The starting design was a nanobody that sat against a largely helical face of HPr, a phosphocarrier protein of the phosphotransferase system.

Target sequence: MPLERLVTVTNPLGLHARPSARLVTVVNQFKSRVLLRRADDPNFVDAGSILSVMFLAAARGTPLVIRVEGEDEAAAMAAVVALFSEGQESSHVF

Starting nanobody: QVQLQESGGGLVQAGGSLRLSCAASGHSISNYNIGWFRQAPGKEREFVGAILTIVDFASYADSVKDRFTISRDNAKNTVYLEMNNLKPEDTAVYYCAAKDPDAPGIGDEDNYAYWGQGTQVTVSS

Folding the sequences together gives this model.
């Protein structure tokens, strides 16, 4: 079963080009498939594609669902969640 | 160009611990993803683990997960590999290597441009 986690965009300017590039760079370190969607949109985009990530148009405060499946899925999920946490544990975000 | 030097290898009994150091010079270690690889005699070099610079997060091969820990000390420009509960199958030459954080595949040795000379770890039964 794929892993899923809810995170919130904390960057003041949202998922613009710079944070989107950082996300893609981290995702591309892993073999697992990483998908991302807005919580209010059932459609996932490929988190390994900067254009797809930017298409989400996720502003600060937007809840996102991360889905990860693959041989290194636990490590990939932890790395991606760490990006959204920026020095805080994201496990308490609802 | 970053230059890497491993140290801390040696002989240890099974169940024991060692800490390896990967000291960098020429450039800051914070500019790279740093990986650890190992090669046992007659075997292909294999990925052990790596620390990502963007998120300060470490990922490990399944064979060493929960026994090995990678950490970074930017002030000393050094990455560490703490190896606990060592087994005879951990016997190998251990290498640290640096890659551009924008290059993909944290476990793909072909994407690592800079390598140390290696340090021998021998685990006796």
């Amino acid at each position: 079963m794929p892993l899923e986690r809810l995170v919130t965009v904390t960057n003041p300017l949202g998922l613009h080009a710079r944070p989107s590039a950082r996300l893609v760079t981290v995702v591309n370190q892993f073999k697992s498939r990483v998908l991302l969607r807005r919580a209010d949109d059932p459609n996932f985009v490929d988190a390994g594609s900067i254009l797809s990530v930017m298409f989400l148009a996720a502003a600060r405060g937007t809840p996102l669902v991360i889905r990860v499946e693959g041989e290194d899925e636990a490590a990939a999920m932890a790395a991606v969640v760490a990006l959204f946490s920026e020095g805080q544990e994201s496990s308490h975000v609802f | 160009q970053v230059q890497l030097q491993e140290s801390g290898g040696g002989l240890v009994q099974a169940g024991g611990s060692l800490r390896l150091s990967c000291a960098a010079s020429g450039h800051s270690i914070s500019n790279y993803n740093i990986g650890w690889f190992r090669q046992a005699p007659g075997k292909e070099r294999e990925f052990v683990g790596a620390i990502l610079t963007i998120v300060d997060f470490a990922s490990y091969a399944d064979s060493v997960k929960d026994r090995f820990t990678i950490s970074r000390d930017n002030a000393k420009n050094t990455v560490y590999l703490e190896m606990n509960n060592l087994k005879p199958e951990d016997t190998a030459v251990y290498y640290c290597a640096a890659k551009d954080p924008d290059a993909p595949g944290i476990g793909d040795e072909d994407n690592y441009a800079y390598w140390g000379q290696g340090t021998q770890v021998t685990v006796s039964s």

All structures and binding effects here came from calculation, not experiment. Numbering runs sequentially along each chain, without an antibody scheme.

In the nanobody's CDR2, Leu52, Ile54, Val55 and Phe57 covered a mostly nonpolar target patch that included Val26, Phe30, Ala78, Ala79, Ala82 and Leu83. CDR3 hydrogen-bonded to the target's Asn28 and Gln29, mainly through its backbone. Each variant was built on the incumbent, the best design so far, and compared with it.

With p.Asn33His + p.Val55Arg, predicted binding was much weaker, and no reliable pose emerged. Asn33 in CDR1 had grazed the target's Gln29, while Val55 had rested against Ala82 and Leu83. A long, charged arginine seems ill suited to that greasy spot, though the histidine may also have contributed.

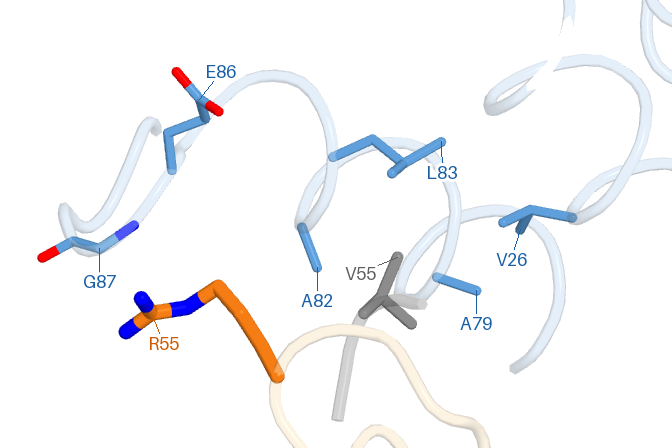
The p.Val55Arg mutation overlaid on the earlier pose near target Ala82 and Leu83, with the old side chain gray, the new one orange and target residues blue. Each close-up shows one of several predicted models, with close polar atoms joined by dashes; the discussion ignores those that don't recur across predictions.

The calculation strongly disfavored p.Leu52Pro + p.Phe57Leu and could not place the nanobody with confidence. Leu52 had leaned on the target's Gln29 and Phe30, and Phe57 on Ala78 and Ala79. Proline restricts the backbone and leucine offers less surface than a ring, so either could have undermined CDR2.

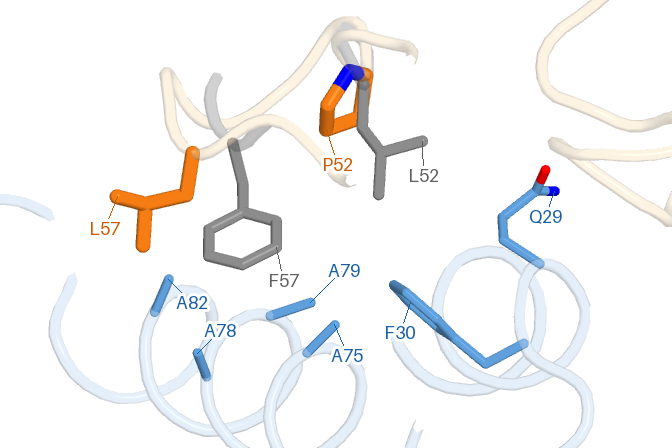
The p.Leu52Pro + p.Phe57Leu variant overlaid on the earlier pose, with target Gln29, Phe30, Ala78 and Ala79.

Next, p.Ile54Leu left predicted binding essentially unchanged, and isoleucine stayed. Both isomers touched the target's Thr25 and Val26 and made a backbone hydrogen bond to Arg22, so the branch point seemed to matter little.

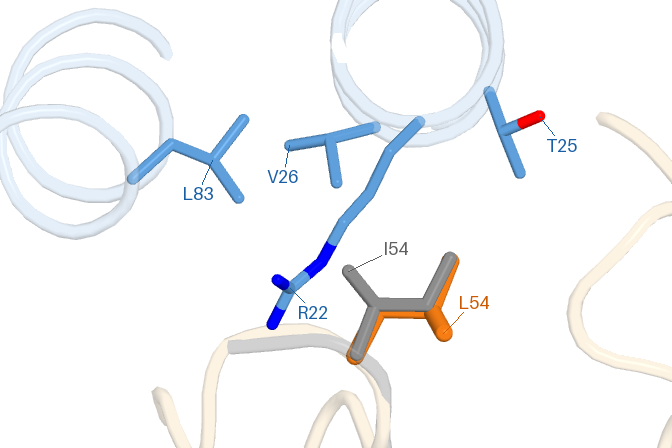
The p.Ile54Leu mutation beside target Arg22, Thr25 and Val26.

For p.Val55Gly, predicted binding was far weaker, with no dependable pose. Glycine removed the side chain that had met the target's Ala82 and Leu83, and it also makes a loop more flexible. As a lone mutation, it suggested that valine's compact nonpolar bulk mattered here.

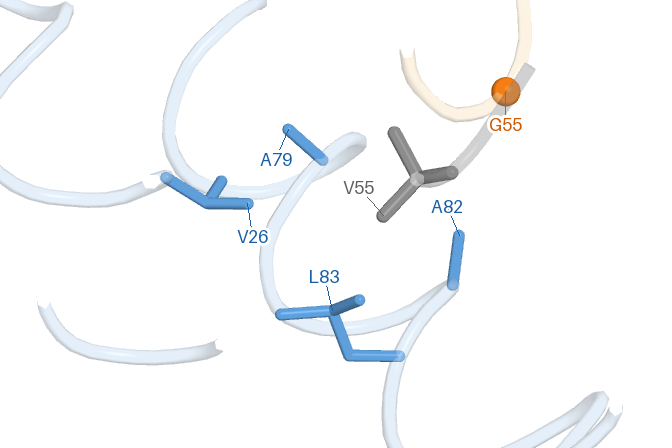
The p.Val55Gly mutation near target Ala82 and Leu83.

The pair p.Leu52Tyr + p.Ser59Gly was heavily disfavored by the calculation, and its placement was uncertain. Tyrosine may have crowded leucine's spot by the target's Gln29 and Phe30. Alternatively, losing Ser59, which had only brushed Phe30 and Ala75, may have loosened CDR2.

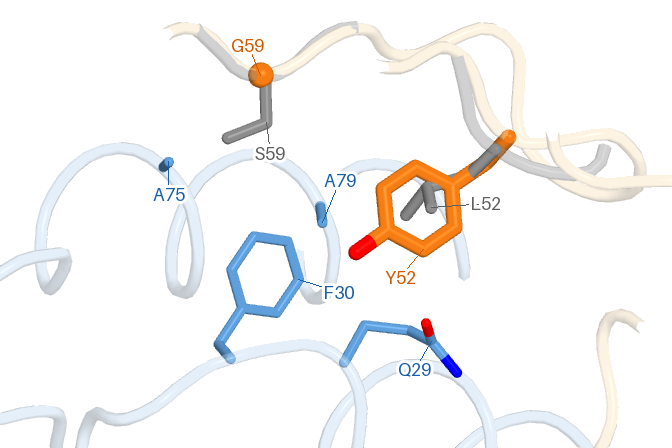
The p.Leu52Tyr + p.Ser59Gly variant overlaid on the earlier pose, with target Gln29, Phe30 and Ala75.

With p.Ile54Tyr, predicted binding was stronger, and this variant became the incumbent. Position 54 gave up its backbone bond to the target's Arg22 and its Val26 contact, and instead lay against Arg22 and Thr25. The nanobody's Val55 picked up Val26, and its Asp56 gained a backbone hydrogen bond to Glu86. Aromatic rings sit well along arginine, but the benefit may equally have come from the loop resettling.

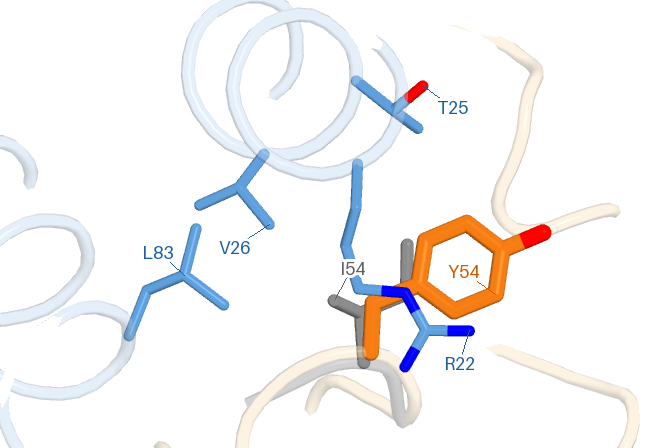
The p.Ile54Tyr mutation with target Arg22, Thr25 and Val26.

In CDR3, p.Asp102Arg + p.Gly105Tyr was favored by the calculation, and both mutations were carried forward. Tyr105 kept glycine's backbone-to-backbone bond with the target's Asn28 and added contacts with Phe30 and Lys31, although neighboring Pro104 eased away from Asn28. Arg102, like the aspartate, only skimmed Thr25. The new ring was the more visible explanation, but the charge reversal could also have helped.

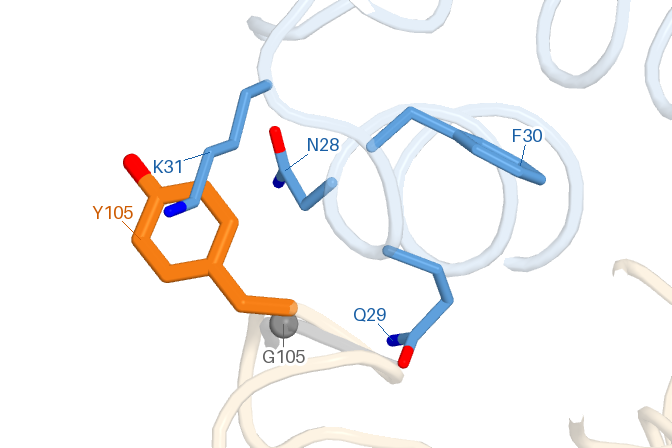
The p.Gly105Tyr mutation with target Asn28, Phe30 and Lys31.

Predicted binding was much weaker for p.Asn33Leu + p.Tyr54His, which yielded no trustworthy pose. In the incumbent, Asn33 hydrogen-bonded to the target's Gln29, something a leucine side chain cannot do. Histidine also put a smaller, more polar ring where tyrosine had met Arg22 and Thr25. The two effects could not be separated.

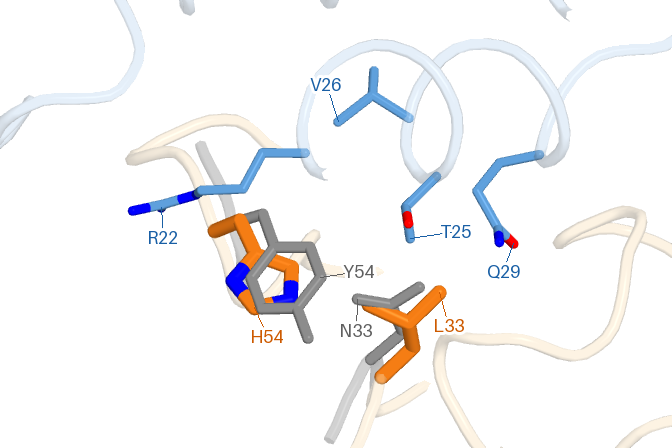
The p.Asn33Leu + p.Tyr54His variant near target Arg22, Thr25 and Gln29.

The calculation disfavored p.Phe57Tyr + p.Pro104Val. Phe57 had by then been touching the target's Phe30, Ala75, Ala78 and Ala79. Tyrosine kept the last two and hydrogen-bonded to the Ala75 backbone, but lost Phe30. Val104 pressed closer to Asn28 than proline had. These gains may not have repaid the lost aromatic contact or the loss of proline's rigidity.

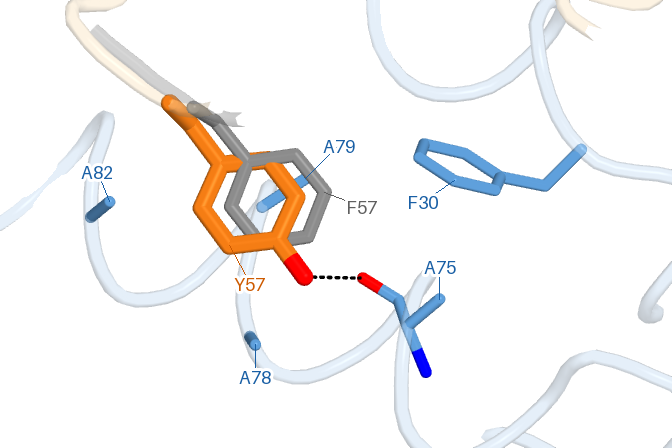
The p.Phe57Tyr mutation among target Phe30, Ala75, Ala78 and Ala79.

For p.Tyr54Trp + p.Pro101His, predicted binding was far weaker. Trp54 still met the target's Arg22 and Thr25, and His101 kept the backbone bond to Gln29. Elsewhere, Val55 lost Ala82, Asp56 lost its bond to Glu86, and Phe57 traded Phe30 for Ala82. The larger ring may have displaced CDR2, though removing a CDR3 proline could have contributed.

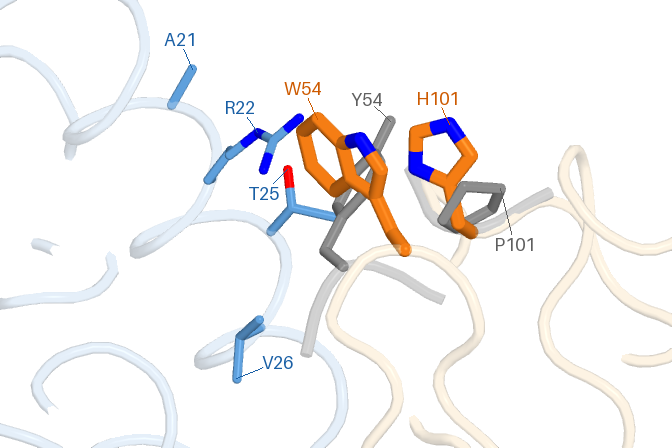
The p.Tyr54Trp + p.Pro101His variant with target Arg22, Thr25 and Val26.

The combination p.Tyr54Leu + p.Tyr105Lys gave weaker predicted binding. Leu54 restored the backbone bond to the target's Arg22 and touched Thr25 and Phe94. Lys105 kept the Asn28 bond and added one to the Phe30 backbone, but no longer lay against Phe30 and Lys31. Placing a positive charge near the target's Lys31 may have been an extra cost.

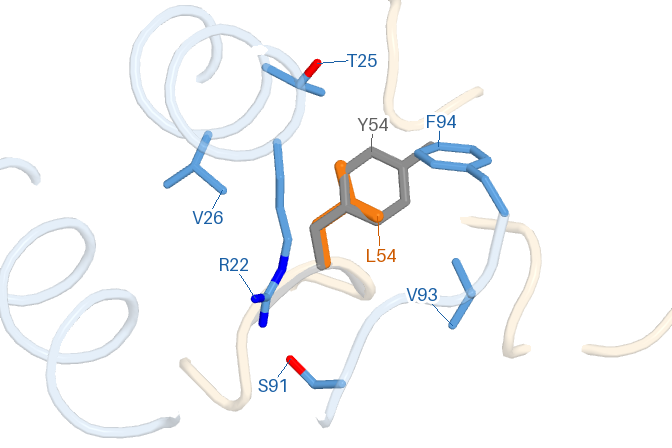
The p.Tyr54Leu mutation with target Arg22, Thr25 and Phe94.

The calculation favored p.Tyr54Leu + p.Gly107Ser, which took over as the incumbent. Leu54 again bonded to the target's Arg22 through its backbone and met Thr25 and Phe94. Ser107 lightly touched Lys31, where glycine had made no lasting contact, and may have steadied CDR3. Neither mutation was tested alone on this background. Still, the leucine appeared in both this variant and the previous one, pointing to positions 105 and 107 as the source of their different outcomes.

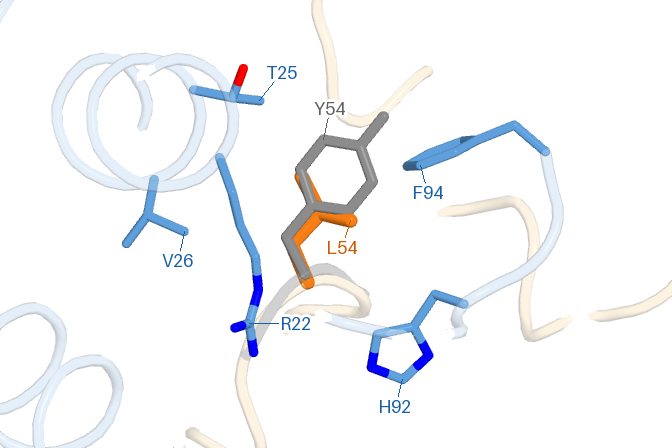
The p.Tyr54Leu mutation with target Arg22, Thr25, His92 and Phe94.

On its own, p.Asn33Ala made predicted binding much weaker. Alanine lost the hydrogen bond to the target's Gln29 and found no replacement. CDR2 changed too: Leu54 gained Val26, but Val55 lost Val26 and Ala82, and Asp56 lost Glu86. Asn33 thus appeared to help position the neighboring loop, consistent with the poor showing of the variants carrying histidine or leucine there.

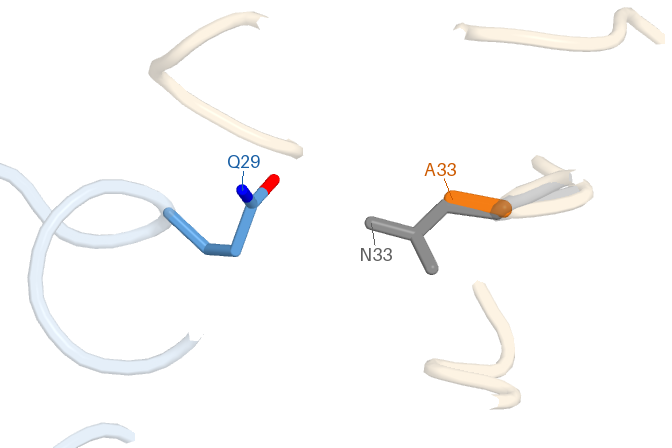
The p.Asn33Ala mutation beside target Gln29.

The CDR3 pair p.Ile106Phe + p.Ser107Arg was strongly disfavored by the calculation. Phe106 preserved isoleucine's backbone bond to the target's Gln29 and its contacts with Gln29 and Phe30. Arg107 lost serine's light touch on Lys31, and the nanobody's Leu52 lost Phe30. Crowding around Phe30 or repulsion from Lys31 was plausible, but these modest contact changes did not fully explain so large a drop.

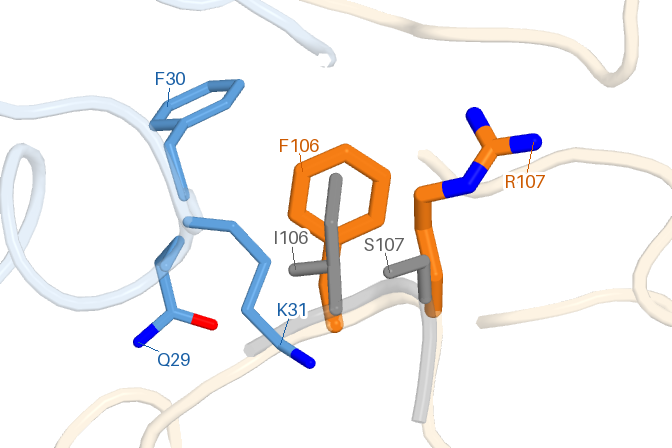
The p.Ile106Phe + p.Ser107Arg variant with target Gln29, Phe30 and Lys31.

Predicted binding hardly moved with p.Ser59Thr, so serine was retained. Threonine grazed the target's Phe30 and Ala75 just as serine had, although Ile106 lost its Phe30 contact. This edge position seemed to tolerate an extra methyl group without profiting from it.

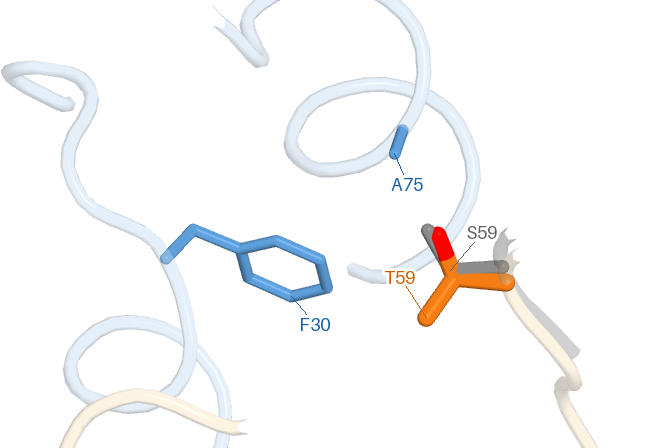
The p.Ser59Thr mutation near target Phe30 and Ala75.

With p.Leu52Tyr + p.Thr53Asn, predicted binding was far weaker. Tyr52 added the target's Gln29 to leucine's Phe30 contact, and Leu54 settled against Arg22, while position 53 made no steady contact before or after. However, Phe57 lost Phe30, and Ile106 lost its packing with both Gln29 and Phe30. Tyrosine may have pushed its neighbors aside, which would fit the earlier Tyr52 variant, though both carried a second mutation.

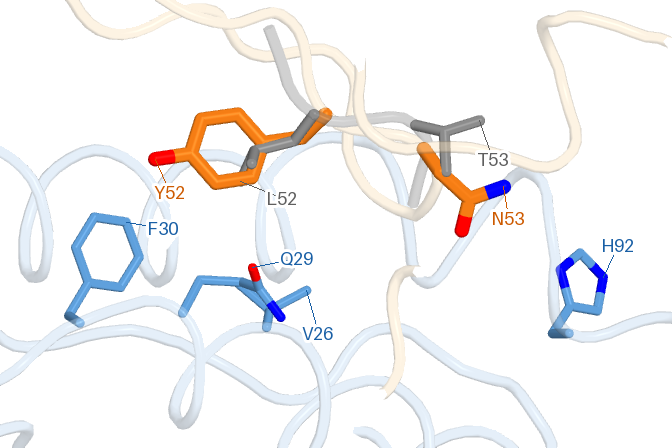
The p.Leu52Tyr + p.Thr53Asn variant with target Gln29 and Phe30.

The best design overall differed from the start by p.Ile54Leu + p.Asp102Arg + p.Gly105Tyr + p.Gly107Ser. Its predicted binding was much stronger than the starting nanobody's, and its interface was modelled with confidence.

Final nanobody: QVQLQESGGGLVQAGGSLRLSCAASGHSISNYNIGWFRQAPGKEREFVGAILTLVDFASYADSVKDRFTISRDNAKNTVYLEMNNLKPEDTAVYYCAAKDPRAPYISDEDNYAYWGQGTQVTVSS

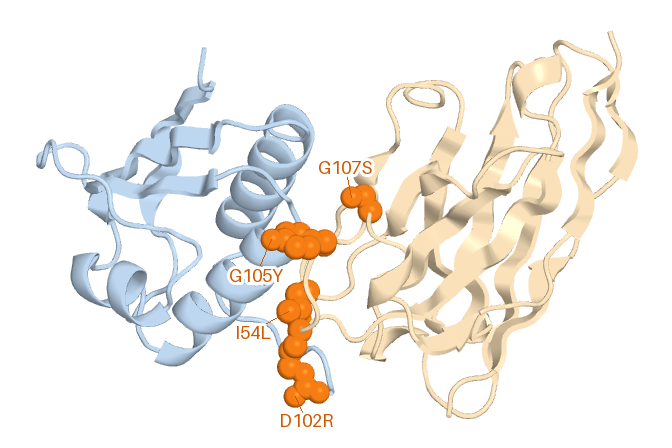
The final complex, with the target pale blue, the nanobody pale orange and side chains that differ from the start shown as orange spheres.

For this target, the predictions favored surrounding its Gln29 with hydrogen bonds, from the nanobody's Asn33 and Lys99 and the backbones of residues 101, 103 and 106. Around the target's Phe30, they favored closely fitted hydrophobic side chains: Leu52, Phe57 and Ile106, plus Tyr105, which also reached Lys31 and bonded through its backbone to Asn28. The patch of Val26, Ala82 and Leu83 suited a compact valine at 55, with the neighboring Asp56 bonding to Glu86. Position 54, beside Arg22 and Thr25, accepted leucine or tyrosine, and small polar residues suited 59 and 107.

The clearest things to avoid were cutting Asn33 back to alanine or Val55 to glycine. More tentatively, since the evidence came from paired mutations, the predictions argued against larger rings at 52 and 106, tryptophan at 54, and positive charges at 55, 105 or 107. An added contact was no guarantee of stronger predicted binding, especially when existing ones were lost.